# Nanobody variants against a putative Se/S carrier protein

The target is the putative Se/S carrier protein-like domain-containing protein from Eubacterium: MRDSDYGIIAFENTHSAMTAERVLTGLLDFILMPTPREIAAGCGIAMRLSLEAVPEALAQLDTAGFDSSLRQAYRIITDDGAPRAEALPG

The starting nanobody, numbered sequentially along the chain, is: QVQLQESGGGLVQAGGSLRLSCAASGTISDLFIMGWYRQAPGKERELVAGILFDGYTLYADSVKSRFTISRDNAKNTVYLQMNSLKPEDTAVYYCAARLFYQSRSYYWGQGTQVTVSS

All structures and binding outcomes here are computer predictions, not measurements.

## CDR2 and the salt bridge to Glu21

The first variant combines p.Leu52Met, p.Asp54Lys and p.Arg98Glu. In the starting design, our reference, CDR2's Leu52 grazes target Thr14 and Ile45, Asp54 grazes Thr14, and CDR3's Arg98 forms a salt bridge with target Glu21. The result is a large predicted loss, with no reliable placement on the target. Setting an acid opposite Glu21 is a plausible cause, but the three mutations cannot be separated.

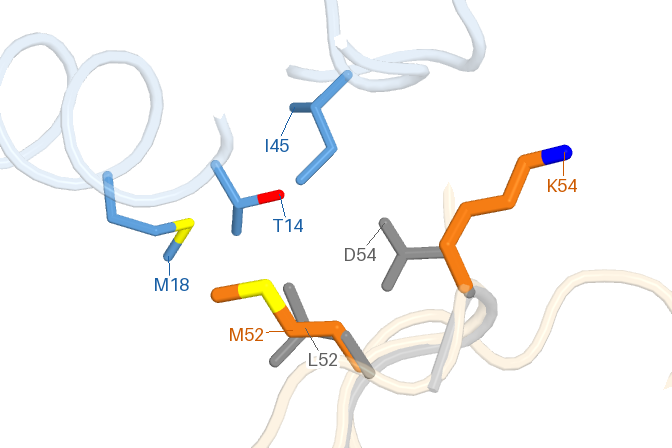
Mutations p.Leu52Met and p.Asp54Lys are overlaid on the reference pose near Thr14, Met18 and Ile45, with old side chains gray, new ones orange and target residues blue. In every panel, a dashed line is a polar contact in that particular model; the text goes by what most predictions agree on, which may be fewer bonds.

Next, p.Phe53Trp enlarges the CDR2 ring that rests against target Gly44 and Ile45. This variant is expected to be a weaker binder, and its position on the target is uncertain. Glycine lets a ring approach the backbone closely, and the larger indole may not fit there as well.

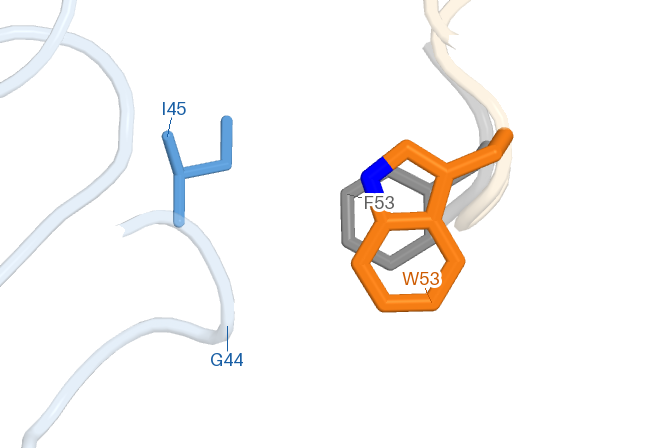
Mutation p.Phe53Trp is shown with target Gly44 and Ile45.

With p.Phe53Ile, the same ring over Gly44 and Ile45 gives way to a branched aliphatic chain. This is a much poorer predicted binder, again without a dependable pose. Isoleucine is hydrophobic too, so the missing feature is probably the flat face or reach of phenylalanine.

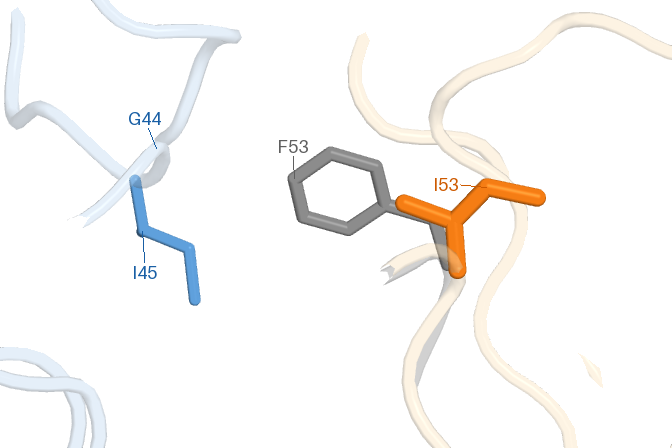
Mutation p.Phe53Ile is overlaid on the reference pose beside target Gly44 and Ile45.

## CDR3 and the strand from Ile31 to Pro34

Three CDR3 positions change together in p.Arg98Asn, p.Phe100Val and p.Tyr101Phe. Arg98 pairs with target Glu21, and Phe100 lies against target Leu32, Met33 and Pro34. Tyr101 covers target Ile31, Met33 and Pro34 while making a backbone-to-backbone hydrogen bond with Leu32. The combination is predicted to be strongly deleterious, and no trustworthy complex emerges. Losing a charge and a ring could matter more than losing tyrosine's hydroxyl, although none is tested alone here.

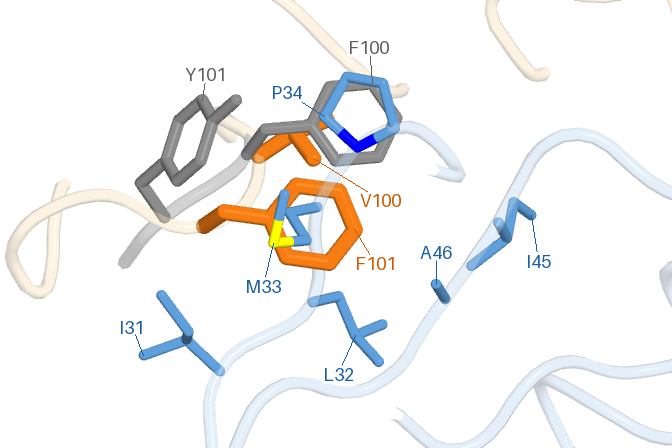
Mutations p.Tyr101Phe and p.Phe100Val are overlaid on the reference pose near target Ile31 to Pro34 and Ile45.

Another variant carries p.Tyr101Arg, p.Ser103Tyr and p.Arg104Ser. Besides Tyr101 on the strand, it replaces Ser103, which has no persistent target contact, and Arg104, which leans against target Glu21 and Thr25. It is expected to be a far weaker binder, and its docking is unresolved. Arginine may suit the nonpolar strand poorly, and serine has little of Arg104's reach, but the responsibility remains unclear.

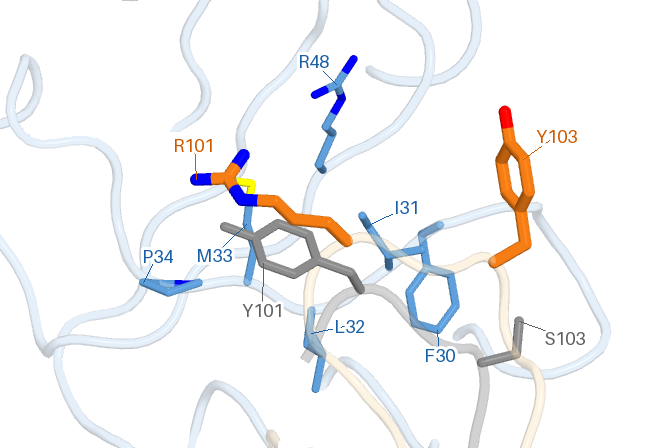
Mutations p.Tyr101Arg and p.Ser103Tyr appear with target Phe30 to Pro34 and Arg48.

On its own, p.Ser103Gln lengthens that noncontacting serine. The mutation is predicted to be neutral, so the reference stays. Glutamine brushes target Asp29, Phe30 and Ile31, but such glancing contacts apparently add little.

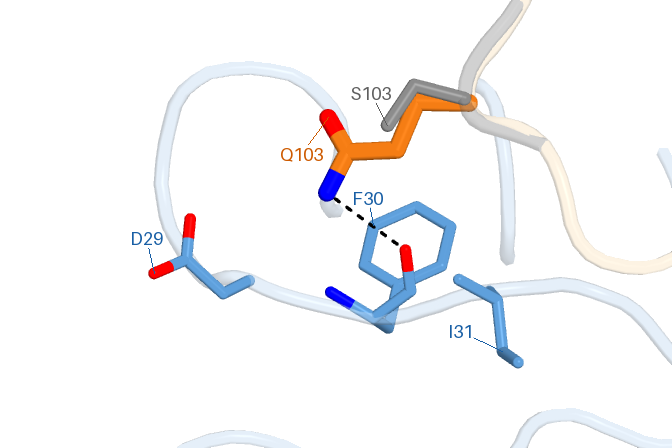
Mutation p.Ser103Gln is shown with target Asp29, Phe30 and Ile31.

## CDR1 and CDR2 near Ile45

In CDR1, p.Phe32Met replaces a ring that contacts target Met18, Leu32 and Ile45. A large predicted loss follows, and the model cannot place the nanobody with confidence. Methionine is similarly nonpolar, but a flexible chain probably fills this space between helix and strands less well than a rigid ring.

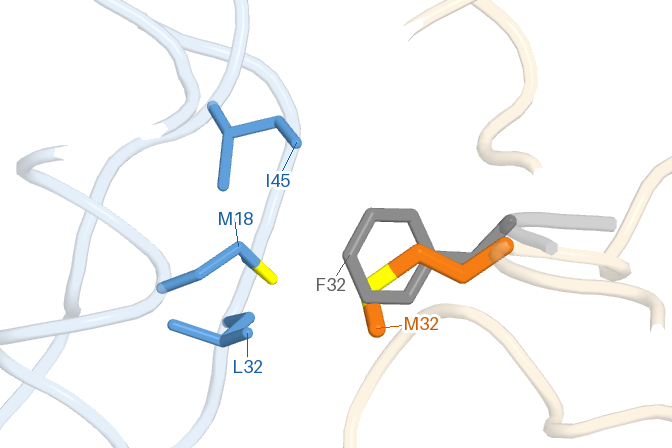
Mutation p.Phe32Met is shown among target Met18, Leu32 and Ile45.

Back in CDR2, p.Leu52Phe changes the leucine that only skims target Thr14 and Ile45. The variant is a better predicted binder and becomes the reference. Phe52 sits firmly against Thr14 and Met18 on the target helix, which suggests that the ring fills space leucine leaves open. Threonine's methyl group and methionine's side chain both offer suitable surfaces for an aromatic partner.

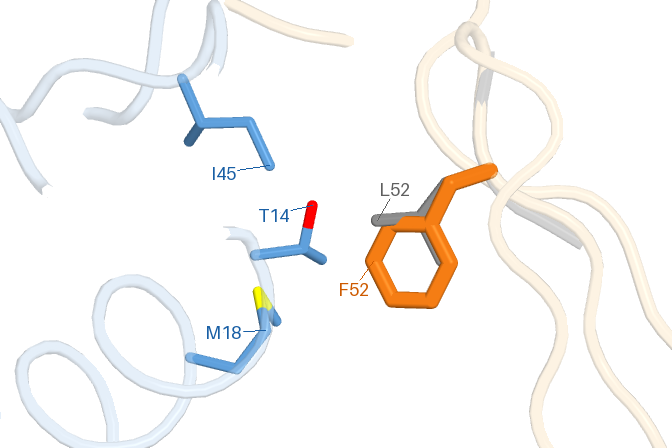
Mutation p.Leu52Phe is shown with target Thr14, Met18 and Ile45.

## The rings facing Leu32, Pro34 and Gly44

With Phe52 in place, p.Phe100Thr puts a small polar residue where the CDR3 ring meets target Leu32, Met33 and Pro34. It is predicted to be strongly deleterious and yields no convincing pose. Threonine probably covers too little of this hydrophobic stretch.

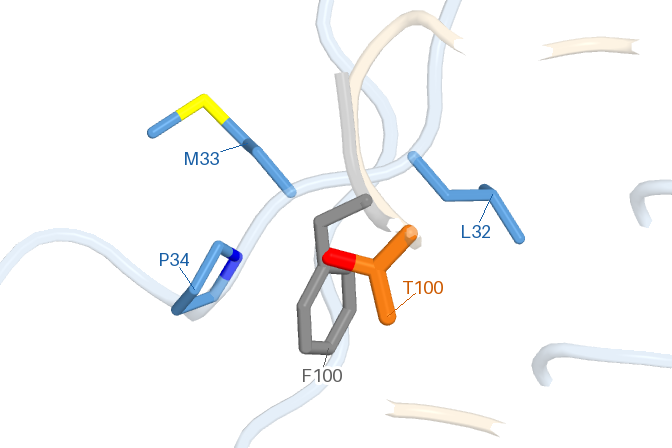
Mutation p.Phe100Thr is overlaid on the reference pose beside target Leu32, Met33 and Pro34.

The mutation p.Phe100Tyr adds only a hydroxyl to the ring touching those same residues. This variant is expected to be a much weaker binder, with no settled binding geometry. Aromaticity alone is therefore not enough: the hydroxyl may lack room, or be buried without a hydrogen-bond partner.

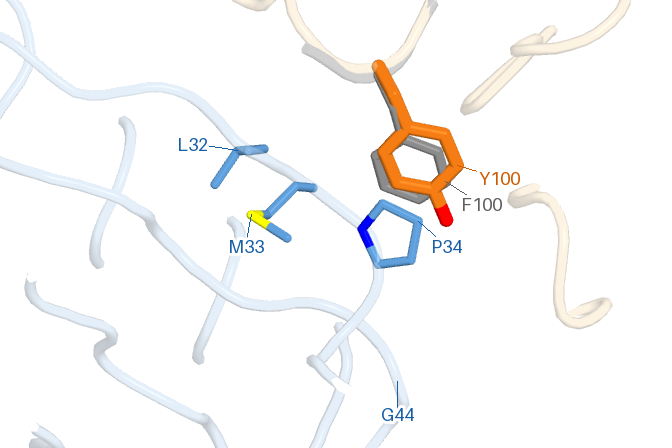
Mutation p.Phe100Tyr is shown with target Leu32, Met33, Pro34 and Gly44.

Next comes p.Phe32Trp, at the CDR1 ring that in this reference contacts target Leu32 and Ile45. The predicted loss is large, and the pose is unreliable. Together with the methionine result, this suggests a site matched to phenylalanine's shape, with little room for a bulkier ring.

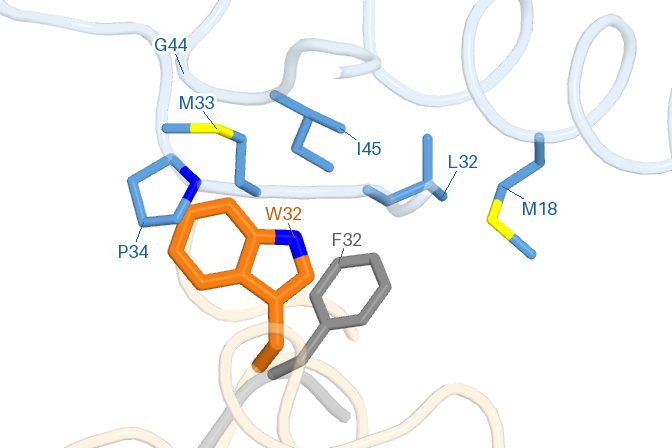
Mutation p.Phe32Trp appears with target Met18, Leu32 to Pro34, Gly44 and Ile45.

In p.Phe53Tyr, the ring against target Gly44 and Ile45 gains a hydroxyl. This is a far poorer predicted binder that the model cannot dock reliably. A polar tip may be hard to accommodate, though the contacts do not explain why the much bulkier tryptophan costs less in the earlier background.

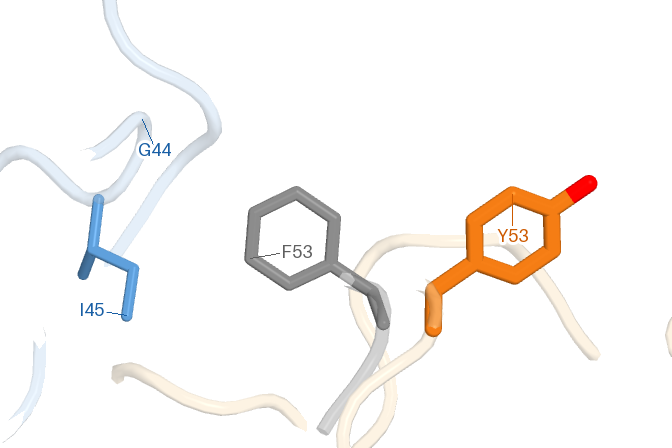
Mutation p.Phe53Tyr is overlaid on the reference pose beside target Gly44 and Ile45.

One variant makes a ring aliphatic in each CDR, through p.Phe32Leu, p.Phe53Leu and p.Tyr101Val. The original residues cover target Leu32 and Ile45, Gly44 and Ile45, and Ile31, Met33 and Pro34, respectively. The set is predicted to be highly deleterious, leaving no credible pose. The smaller side chains probably give up too much close packing, though no one mutation can be blamed.

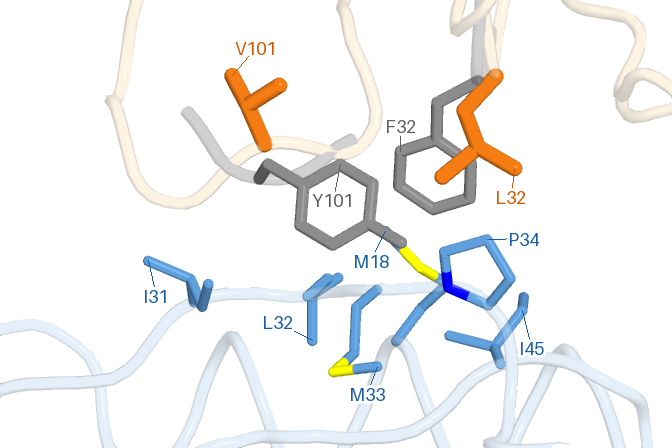
Mutations p.Tyr101Val and p.Phe32Leu are overlaid on the reference pose near target Met18, Ile31 to Pro34 and Ile45.

With p.Phe100Leu, the residue against target Leu32, Met33 and Pro34 stays hydrophobic but loses its ring. The outcome is a large predicted loss, and the placement is uncertain. Alongside threonine and tyrosine, this points to a need for both the shape and the nonpolar character of phenylalanine.

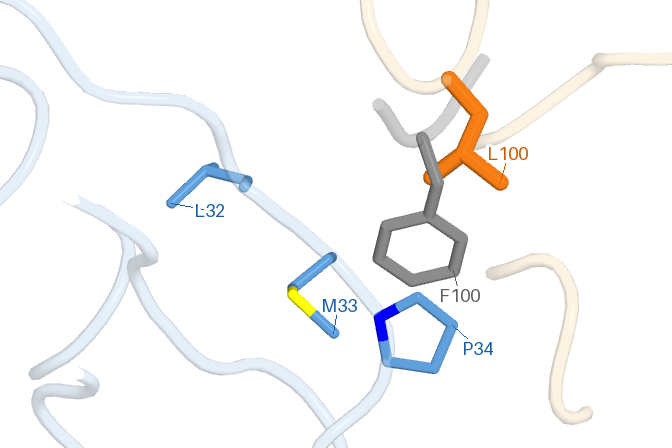
Mutation p.Phe100Leu is shown with target Leu32, Met33 and Pro34.

## The rim of the interface

The mutation p.Ser103Pro alters the CDR3 serine that makes no lasting contact with the target. It gives a predicted gain and joins Phe52 in the reference. Proline makes no lasting contact either, and binder Arg104 loses a hydrogen bond to target Thr25, so the contacts do not explain the gain. Proline restricts the backbone and may help hold the loop in its binding shape, which the neutral glutamine would not do.

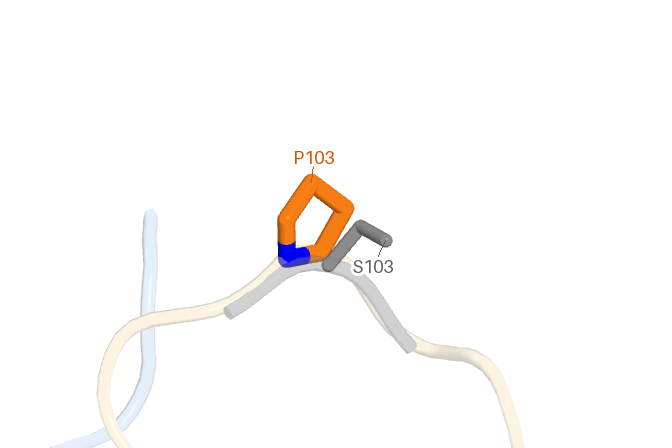
Mutation p.Ser103Pro is shown with no target residue near enough to draw.

The next variant combines p.Ile33Leu, p.Leu58Glu and p.Gln102Glu. Binder Ile33 grazes target Met18, Leu58 has no regular target contact, and Gln102 lightly touches target Ile31. The variant is expected to be a stronger binder, and all three mutations enter the reference.

Binder Leu33 and Glu58 make no persistent contact, and Glu102 still only brushes Ile31. The new interactions arise elsewhere: binder Asp54 hydrogen-bonds to target Thr14, Tyr56 reaches target His15, and Phe100 reaches target Ile45. A small adjustment in how the loops sit may be responsible, but no single mutation can be credited.

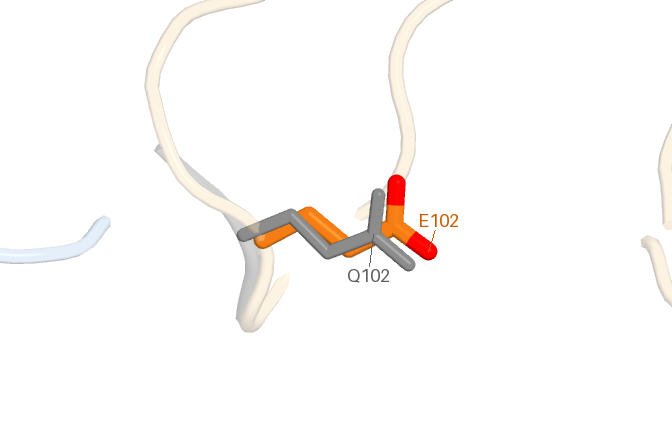
Mutation p.Gln102Glu is shown with no target residue close enough to include.

In CDR2, p.Asp54Asn removes the charge from the residue now hydrogen-bonded to target Thr14. It is predicted to be neutral and is not carried forward. Asparagine keeps that bond and adds one to the backbone of target Cys43. Binder Phe32 regains target Met18, while the Tyr56 contact with His15 and the Phe100 contact with Ile45 disappear. These changes may offset one another, and the negative charge seems dispensable.

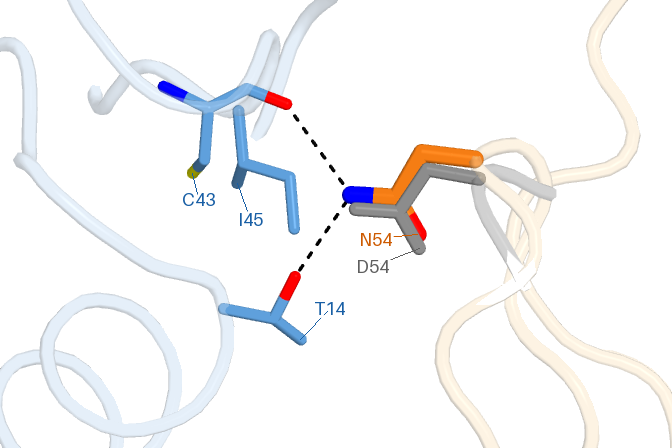
Mutation p.Asp54Asn is shown with target Thr14, Cys43 and Ile45.

## Phe100 and its neighbors

The mutation p.Phe100Leu returns in this reference, where the ring touches target Ile45 as well as Leu32, Met33 and Pro34. The variant is a much poorer predicted binder. This time there is a pose to inspect: leucine keeps the strand contacts but misses Ile45, and binder Phe53 loses its contact with target Gly44. The ring probably bridges neighboring parts of the target and helps seat CDR2.

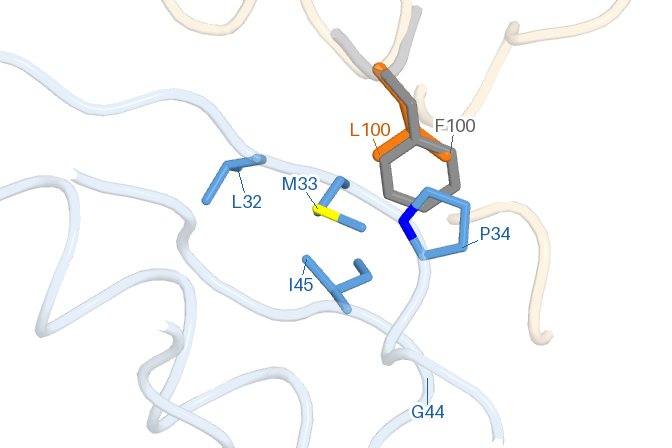
Mutation p.Phe100Leu appears with target Leu32 to Pro34, Gly44 and Ile45.

Small residues replace larger ones in p.Asp54Gly, p.Phe100Ser and p.Tyr101Ser. Asp54 supplies the hydrogen bond to target Thr14, while the two rings cover target Ile31 to Pro34 and Ile45. The variant is expected to be a far weaker binder and has no dependable pose. The single mutations at position 100 suggest that losing that ring could suffice, but the other two may contribute.

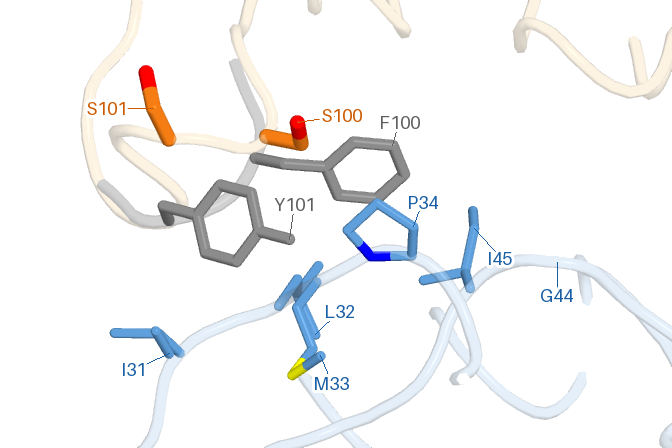
Mutations p.Phe100Ser and p.Tyr101Ser are overlaid on the reference pose near target Ile31 to Pro34, Gly44 and Ile45.

## What this target wants from a binder

The best design carries p.Ile33Leu, p.Leu52Phe, p.Leu58Glu, p.Gln102Glu and p.Ser103Pro. It is expected to be a much stronger binder than the starting nanobody, and its interface is modelled with confidence.

Its sequence is: QVQLQESGGGLVQAGGSLRLSCAASGTISDLFLMGWYRQAPGKERELVAGIFFDGYTEYADSVKSRFTISRDNAKNTVYLQMNSLKPEDTAVYYCAARLFYEPRSYYWGQGTQVTVSS

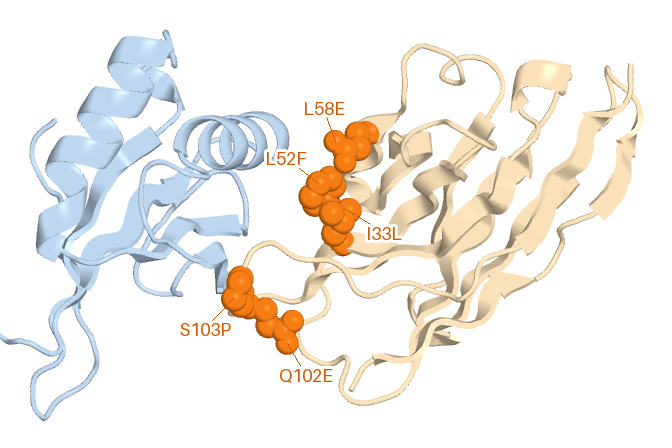
The whole complex shows the target in pale blue and the binder in pale orange, with side chains that differ from the start as orange spheres.

The predictions favor a cluster of phenylalanines around target Ile45. Binder Phe32 also meets target Leu32, Phe52 covers Thr14 and Met18, Phe53 lies over Gly44, and Phe100 spans Leu32 to Pro34. Phenylalanine beats leucine at position 52 and every replacement tried at 32, 53 and 100.

Beside this core, the favored design keeps Tyr101 along the target strand, with its backbone bond to Leu32, and Tyr56 against target Thr14 and His15. Arg98 and Arg104 both form salt bridges with target Glu21. These residues look worth keeping, though the evidence is weaker: Tyr56 is never mutated, and the others change only in combinations.

At the rim, the predictions accept either aspartate or asparagine at binder position 54 as a hydrogen-bond partner for target Thr14. They favor proline at 103, and Leu33, Glu58 and Glu102 as a set, despite little direct contact. They disfavor treating the core phenylalanines as generic hydrophobic residues, so avoid swapping them for aliphatic chains, enlarging them to tryptophan or adding a hydroxyl.